Designing a minibinder against a universal stress protein

The target was a universal stress protein from Betaproteobacteria.

Target sequence: MFKRILCATDGSKRSTHAVRTAAALAAGPGATLTLVHVTPDYRTPYYPDGVMIDWPSEKDYKRDCKAAAEKVFEKDVETARKEGAEAQSLHLFGDSPADQILAAAKKNKADLIVMASHGRRGFEALLLGSETQKVLAIATVPVLVVR

Starting binder sequence: DDDEEFRKALDKLKELLYESYDFDPEYGKSFDPEGDYQEVPVLDEEGNQILEIIYFPDEGRFVIFINEDIAVYFKKTKEGVKQAAEFIEYIKSQ

Here is the predicted structure of the unmutated complex.
């Protein structure tokens, strides 16, 4: 059915359900699964004149974020393997997770996007939610949403 | 049996989305003069709903609910209908 599945993940329980579902669809010969985690771009804060602060460098920021993403992927890759799928991992930086997911799907020629939807409470720090709505509005391939 | 109900859902999907004025690639609004969408429940032999197809004229998509937790969104095009039919066949084969 689907041959090139891209699944967004943030390490939450809901994204784990999304990963499990994507892996079940990707199980078997000829299908691929790519896990995508998006981290915000590096930013330096604005401060009034004369204020010096100890702020991480872009290099340190990216190193720490990559280490955190590896922990998310370690869990999700194991989840996928239990469902019979070998998953590739793709860590991206961007302030719009939806835009990064859509671009990655196009670049990887995905024929299905899988993502979890949170909807209710203070989940704006998570990858999904309003970003899911944005993906649905723009995507040119089917989108599977796990709640 | 389960295969027959599944095939009836595919036929309904085909009629609603592909071969009528109601399946207009632009919006599909002509079949429901008062509403913005149409729901097509698919039942098993015992009368339990196993699938629901809902489409949203304003968004150019329709959705298949597998259960309360999983929904798949397809484009309201001939290609999207084909992908949805293939997906339903796949789910039945699992």
């Amino acid at each position: 059915m689907f041959k090139r599945i891209l699944c967004a993940t943030d390490g939450s329980k809901r994204s784990t359900h999304a990963v499990r579902t994507a892996a079940a669809l990707a199980a078997g010969p000829g299908a691929t699964l790519t896990l995508v985690h998006v981290t915000p771009d590096y930013r330096t804060p604005y401060y009034p004149d004369g204020v010096m602060i100890d702020w991480p460098s872009e290099k340190d920021y990216k190193r720490d974020c990559k280490a955190a993403a590896e922990k998310v992927f370690e869990k999700d890759v194991e989840t996928a393997r239990k469902e019979g799928a070998e998953a590739q991992s793709l860590h991206l930086f961007g302030d719009s997770p939806a835009d990064q997911i859509l671009a990655a799907a196009k670049k990887n020629k995905a024929d299905l996007i899988v993502m979890a939807s949170h909807g209710r409470r203070g989940f704006e720090a998570l990858l999904l939610g309003s970003e899911t709505q944005k993906v649905l509005a723009i995507a040119t391939v089917p989108v599977l949403v796990v709640r | 049996d389960d295969d027959e109900e599944f095939r009836k859902a595919l036929d309904k999907l085909k009629e609603l989305l592909y071969e009528s004025y109601d399946f207009d690639p632009e919006y599909g609004k002509s079949f429901d003069p008062e509403g913005d969408y149409q729901e097509v429940p698919v039942l098993d032999e015992e009368g339990n709903q196993i699938l629901e197809i809902i489409y949203f004229p304003d968004e150019g998509r329709f959705v298949i609910f597998i259960n309360e937790d999983i929904a798949v969104y397809f484009k309201k095009t001939k290609e999207g209908v084909k992908q949805a039919a293939e997906f339903i066949e796949y789910i039945k084969s699992q």

Every structure and binding outcome described here was predicted by computer, not measured.

Round 1 applied R61L+F74M to the starting binder, and predicted binding was essentially unchanged. On binder strand 3, R61 had hydrogen-bonded to the backbone of target L136, whereas leucine, which cannot make that bond, only grazed target L126. On strand 4, M74 took over the phenylalanine's contact with target P142. New contacts elsewhere, with target G122, F123 and L126, may have offset the lost bond. The starting design remained the current lead.

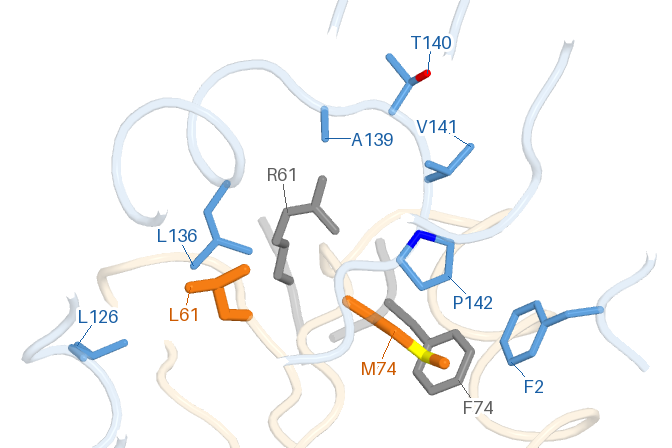
R61L+F74M, with old side chains in gray, new ones in orange, and target residues, including L126, L136 and P142, in blue. Each close-up shows one of several predicted models, with close polar atoms joined by dashes; some don't hold up in repeat predictions, and the text doesn't count them.

In round 2, V72L+F87I made predicted affinity fall sharply. V72 on binder strand 4 had rested against target L144, and F87 on helix 3 against target M1 and F2. The variant could not be placed reliably on the target. Both swaps preserved hydrophobicity, which suggested that shape mattered at one or both sites.

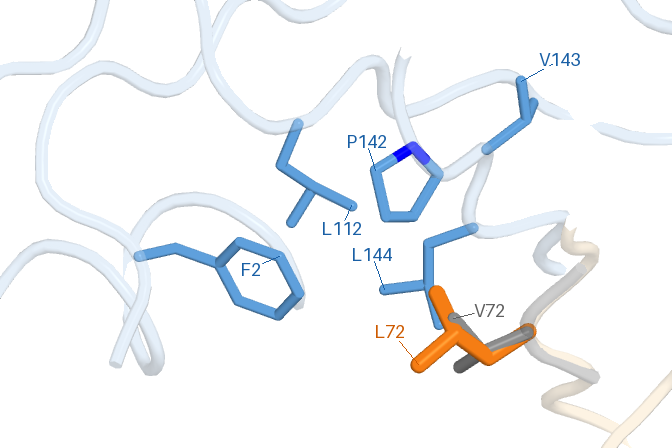
V72L among target F2, L112 and P142 to L144.

Round 3 tried F74M+E86Y, which ranked far worse than the current lead. Binder F74 had contacted target P142, and E86 on helix 3 had contacted target M1, but no trustworthy complex now emerged. Since F74M had been tolerated in round 1, suspicion fell on the bulky tyrosine or on the combination.

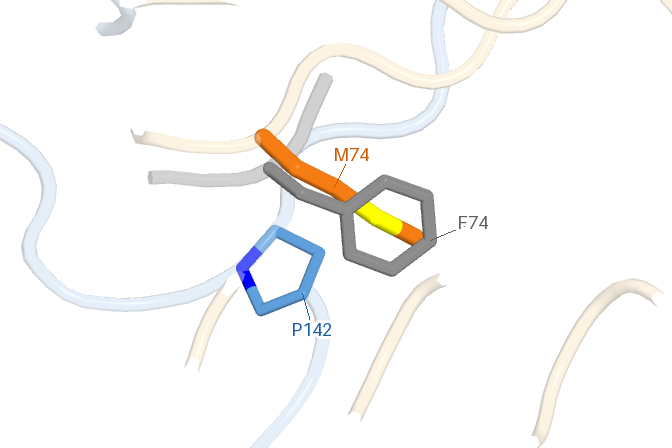
F74M beside target P142.

With A71S+E86M in round 4, predicted binding stayed about level. Serine kept the backbone hydrogen bond between binder strand 4 and target V145, and added a hydrogen bond to target R147. Methionine lay against target M1, as glutamate had. The extra bond brought no net gain, perhaps because polar groups must give up water to pair, and neither swap was kept.

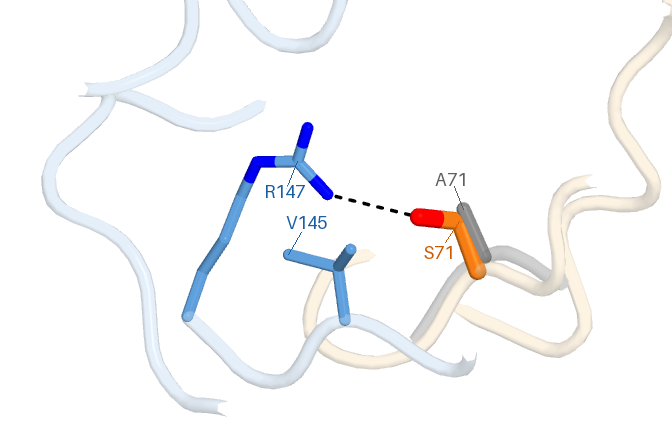
A71S with target V145 and R147.

Round 5, A71W+V72W, was predicted to diminish binding greatly. These neighbors on binder strand 4 had supplied the backbone bond to target V145 and the packing against target L144. With tryptophans there, the binding mode became uncertain. The large rings probably kept the strands too far apart to pair.

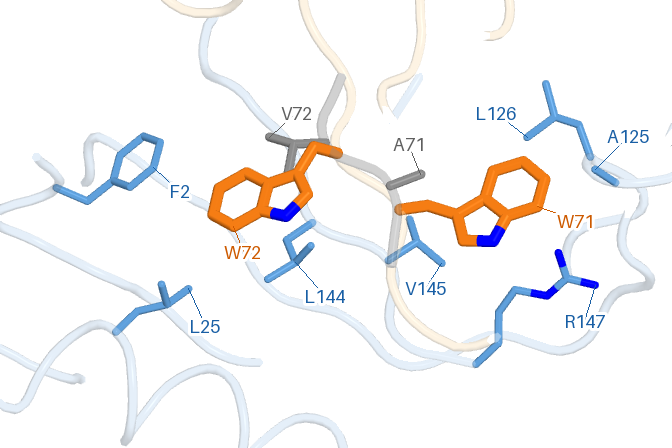
A71W+V72W amid target residues including F2, L126, L144 and V145.

Predicted affinity dropped steeply with I70P+Q83E in round 6. I70 on binder strand 4 had touched target L144, and Q83 on helix 3 had touched target P142; the variant had no dependable docked structure. Proline fits poorly in a strand, and glutamate would put a charge beside a nonpolar ring, so either swap could have been responsible.

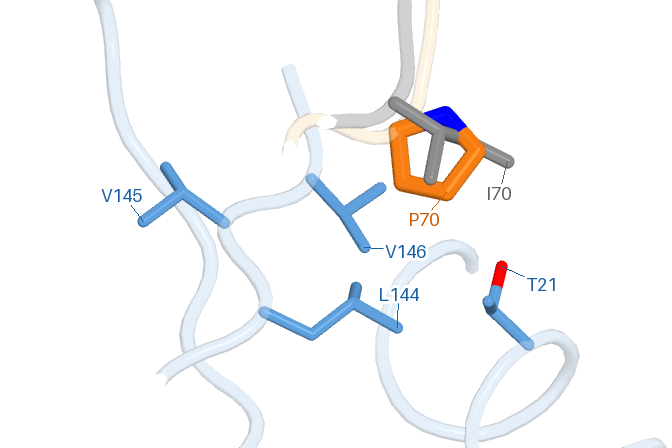
I70P near target T21 and L144 to V146.

Round 7 introduced E68M+I70L, and predicted binding was much reduced. Binder loop residue 68 went from brushing target R147 to making a backbone hydrogen bond with it, while residue 70 moved its packing from target L144 to V146. These modest changes did not explain so large a loss.

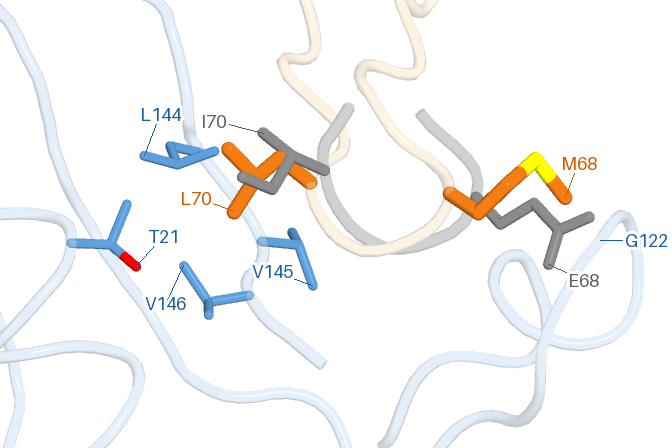
E68M+I70L with target T21, G122 and L144 to V146.

E86D+F87H, in round 8, was expected to reduce affinity severely. Both original residues on binder helix 3 had leaned on target M1, with F87 also reaching target F2, and the variant found no convincing position. A shorter acid and a more polar ring plausibly made a poorer cover for the target's hydrophobic N-terminal residues.

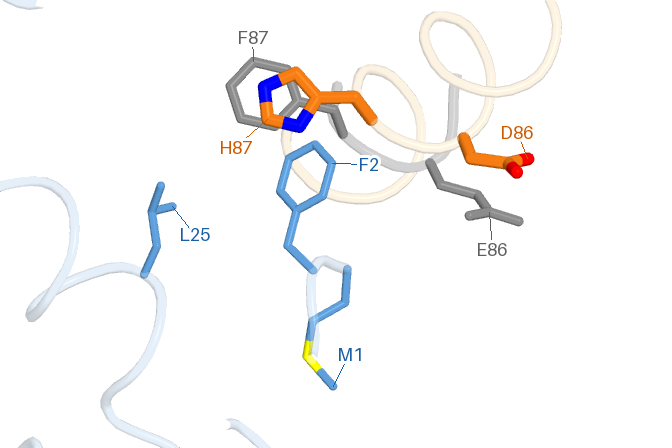
E86D+F87H near target M1, F2 and L25.

Round 9 tested R61Y+Y90P and left predicted binding roughly unchanged. At binder position 61, tyrosine packed against target L136 in place of the arginine's hydrogen bond, possibly an even trade. On helix 3, proline gave up the contact that Y90 had made with target M1, suggesting that this contact was dispensable. The current lead stayed as it was.

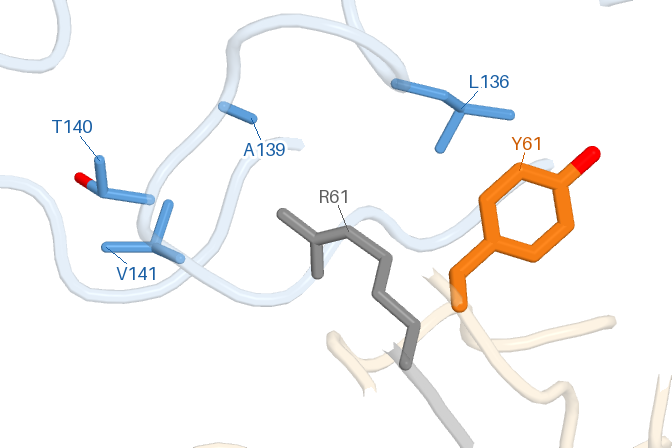
R61Y with target L136 and A139 to V141.

In round 10, K75M+Q83F ranked worse. On binder strand 4, K75 had skimmed target A139 and T140, and methionine made similarly faint contact with L136 and A139. F83 sat against target P142, as glutamine had. The contacts offered no clear cause for the decline.

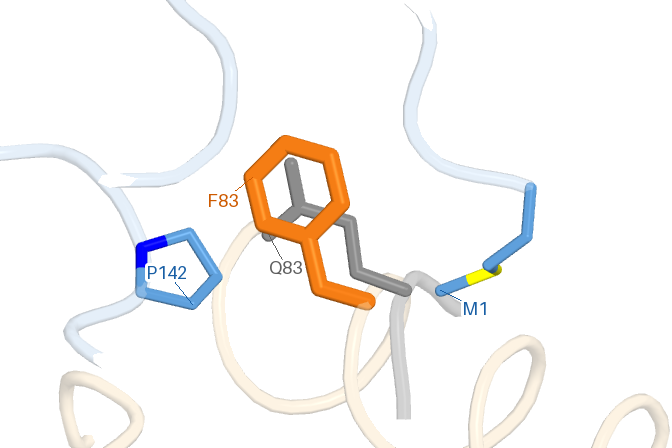
Q83F beside target M1 and P142.

Round 11 brought V72F+Y73W, and predicted affinity fell a long way. Binder V72 had packed against target L144, while Y73 had lain on target L136 and V145 and paired its backbone with V143. No reliable complex was obtained after the swaps. As in round 5, added bulk in the middle of strand 4 seemed to obstruct pairing.

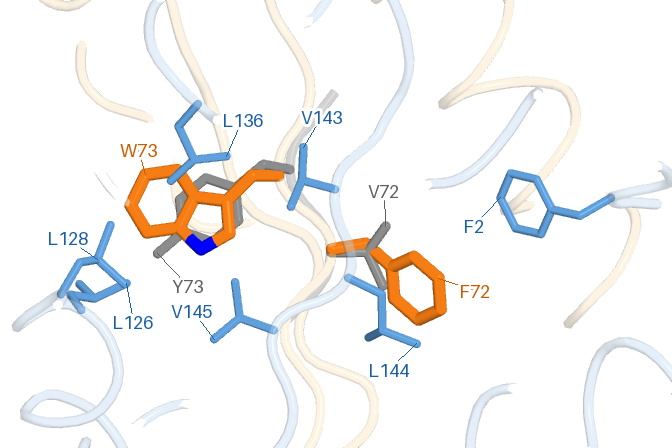
V72F+Y73W among target residues including L128, L136 and V143 to V145.

For E68W+V72Y in round 12, predicted binding was greatly reduced. The binder had touched target R147 lightly through E68 and packed on L144 through V72, but its placement was now unresolved. Every enlargement of V72 had accompanied a large loss, pointing to limited room there, although each had come with a second swap.

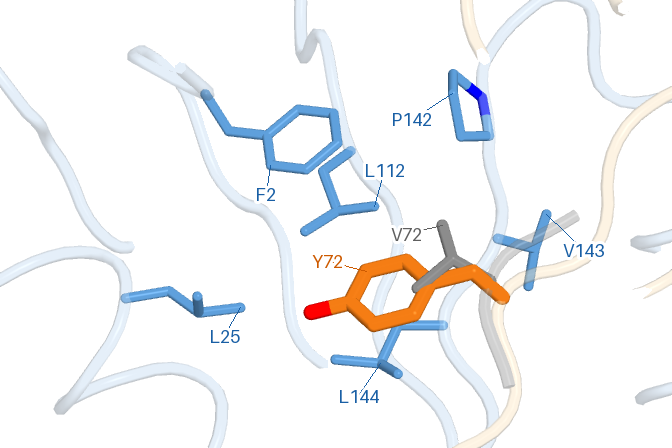
V72Y amid target residues including F2, L25, L112 and L144.

Round 13, I70A+K75M, ranked about the same as the current lead and was not carried forward. The small alanine only grazed target L144, V145 and V146, and M75 stayed in slight contact with A139 and T140. The binder shifted, however, so that its R61 hydrogen-bonded to the backbone of target V141 and its F65 met target F123. These gains may have compensated for the lost isoleucine packing.

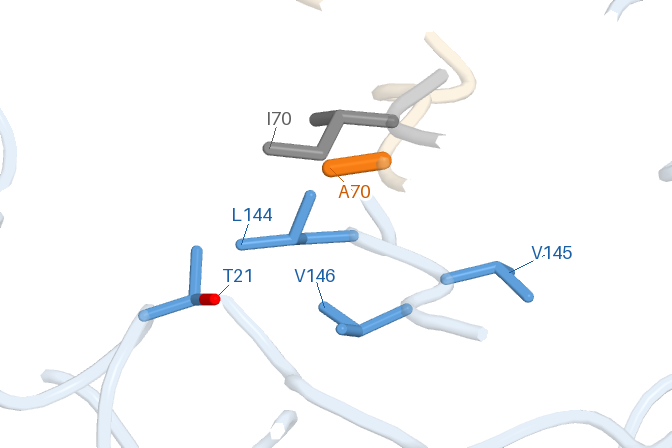
I70A with target T21 and L144 to V146.

In round 14, E39R+I54V was predicted to boost binding. Neither E39 on binder strand 1 nor I54 on strand 2 had made a lasting contact, but both replacements packed against F123 in a target loop. Arginine can lay its long side chain along an aromatic ring, and the smaller valine may have let that ring settle closer. Their contributions could not be separated, and both entered the new current lead.

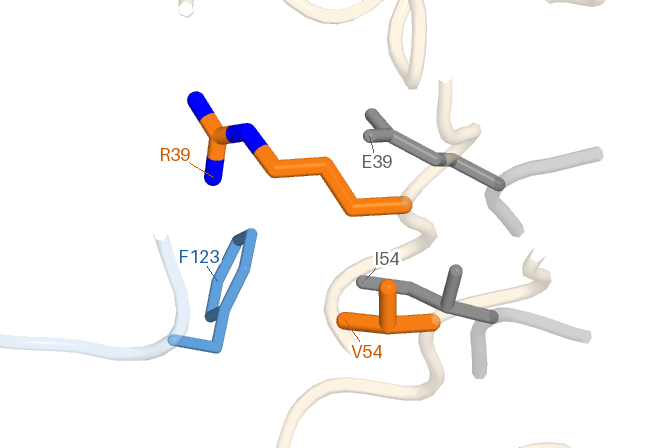
E39R+I54V around target F123.

Round 15 added F31L+F65V to that design, and predicted affinity rose. Position 31 on binder helix 2 had no persistent target contact before or after. On strand 3, V65 retained the phenylalanine's contact with target F123. Elsewhere, binder F56 gained packing against target F123 and E124, and binder E59 against E124. A smaller residue at 65 may have made room for the target loop, though an indirect effect of F31L was also possible. This variant became the current lead.

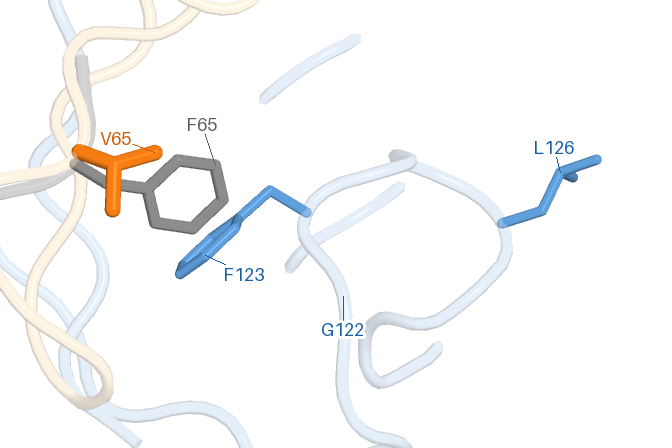
F65V with target G122, F123 and L126.

With E52Y+D69G in round 16, predicted binding was reduced. Position 52 on binder strand 2 made no stable contact in either form. In a binder loop, glycine kept the backbone bond to target R147 but lost the aspartate's packing against H17. Binder F56 also let go of target F123, and E59 lost its packing on E124 and its bond to the A125 backbone. Glycine's missing side chain and greater flexibility were plausible causes.

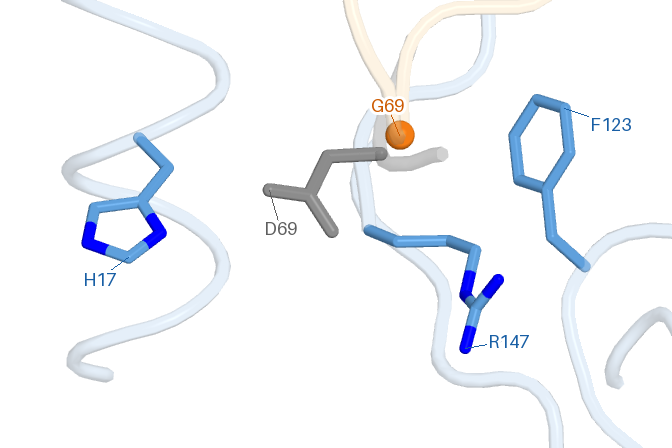
D69G near target H17, F123 and R147.

Round 17 tried L17A+E52Y, with little change in predicted affinity. Binder position 17, on helix 1, did not engage the target either way. This time Y52 packed against target E124 and hydrogen-bonded to it, binder V54 also reached E124, and F56 moved from target F123 to L126. Binder E59 lost the same contacts as in round 16, so gains and losses apparently balanced. The swaps were not kept, but the result pointed toward D69G as the liability in the previous round.

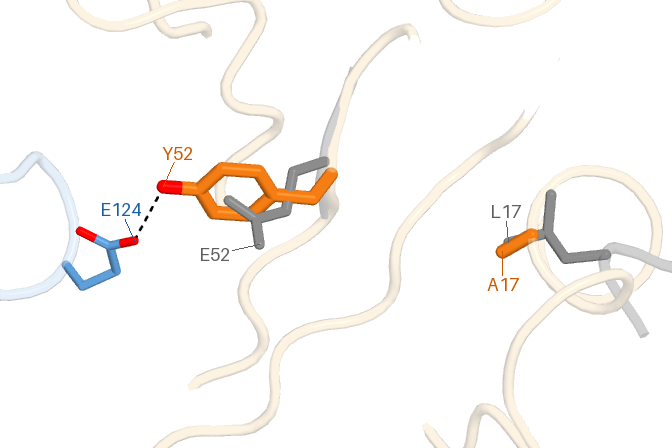
L17A+E52Y with target E124.

In round 18, I66E+D69G ranked far worse than the current lead. Glycine again kept the bond to target R147 and lost H17, while binder E59 lost its hold on target E124 and A125. Position 66 on binder strand 3 had no consistent target contact as either residue. The larger drop than in round 16 might therefore have reflected a charge disturbing the binder's own fold.

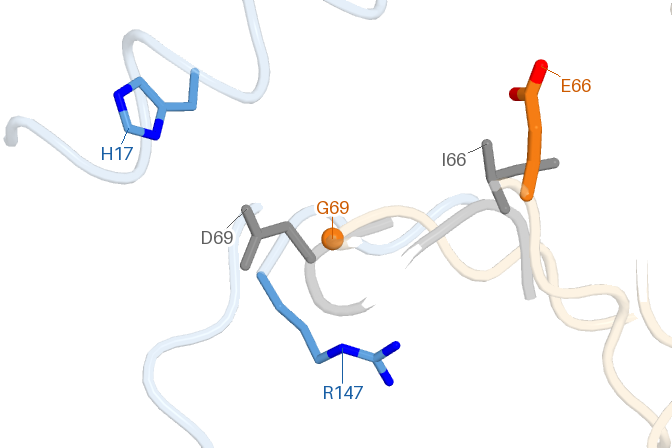
I66E+D69G with target H17 and R147.

The best design overall came from round 15. It carried F31L+E39R+I54V+F65V, ranked far better than the start, and had a confidently predicted interface.

Final binder sequence: DDDEEFRKALDKLKELLYESYDFDPEYGKSLDPEGDYQRVPVLDEEGNQILEIVYFPDEGRFVIVINEDIAVYFKKTKEGVKQAAEFIEYIKSQ

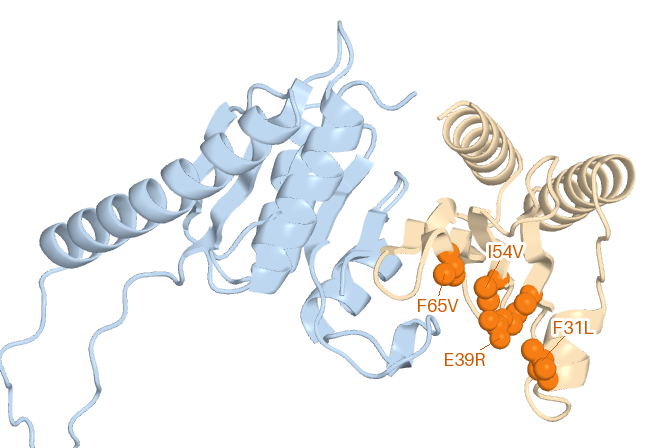
The whole final complex, with the target in pale blue, the binder in pale orange, and side chains that differ from the start as orange spheres.

The predictions favored a binder that paired a strand with the target's, through backbone bonds from binder D69, A71 and Y73 to target R147, V145 and V143. Along this stretch they favored aspartate over glycine at 69, a small alanine or serine at 71, a compact valine at 72 against target L144, and tyrosine at 73 against target L128, L136 and V145. Alongside, a hydrophobic residue at binder position 74 and glutamine at 83 covered target P142, and aromatic F87 covered target F2. Binder positions 61 and 90 were more forgiving.

The predicted gains came around the target loop holding F123, with arginine at binder position 39 and valines at 54 and 65. In the final model, binder F56, E59, V65, A71 and Y73 held that loop, although R39 and V54 were no longer among the main contacts. Because swaps came in pairs, individual blame remained an inference, but the predictions argued against added bulk at binder positions 71 to 73, proline at 70, large hydrophobic residues at 68, a charge at 66, and replacing F87.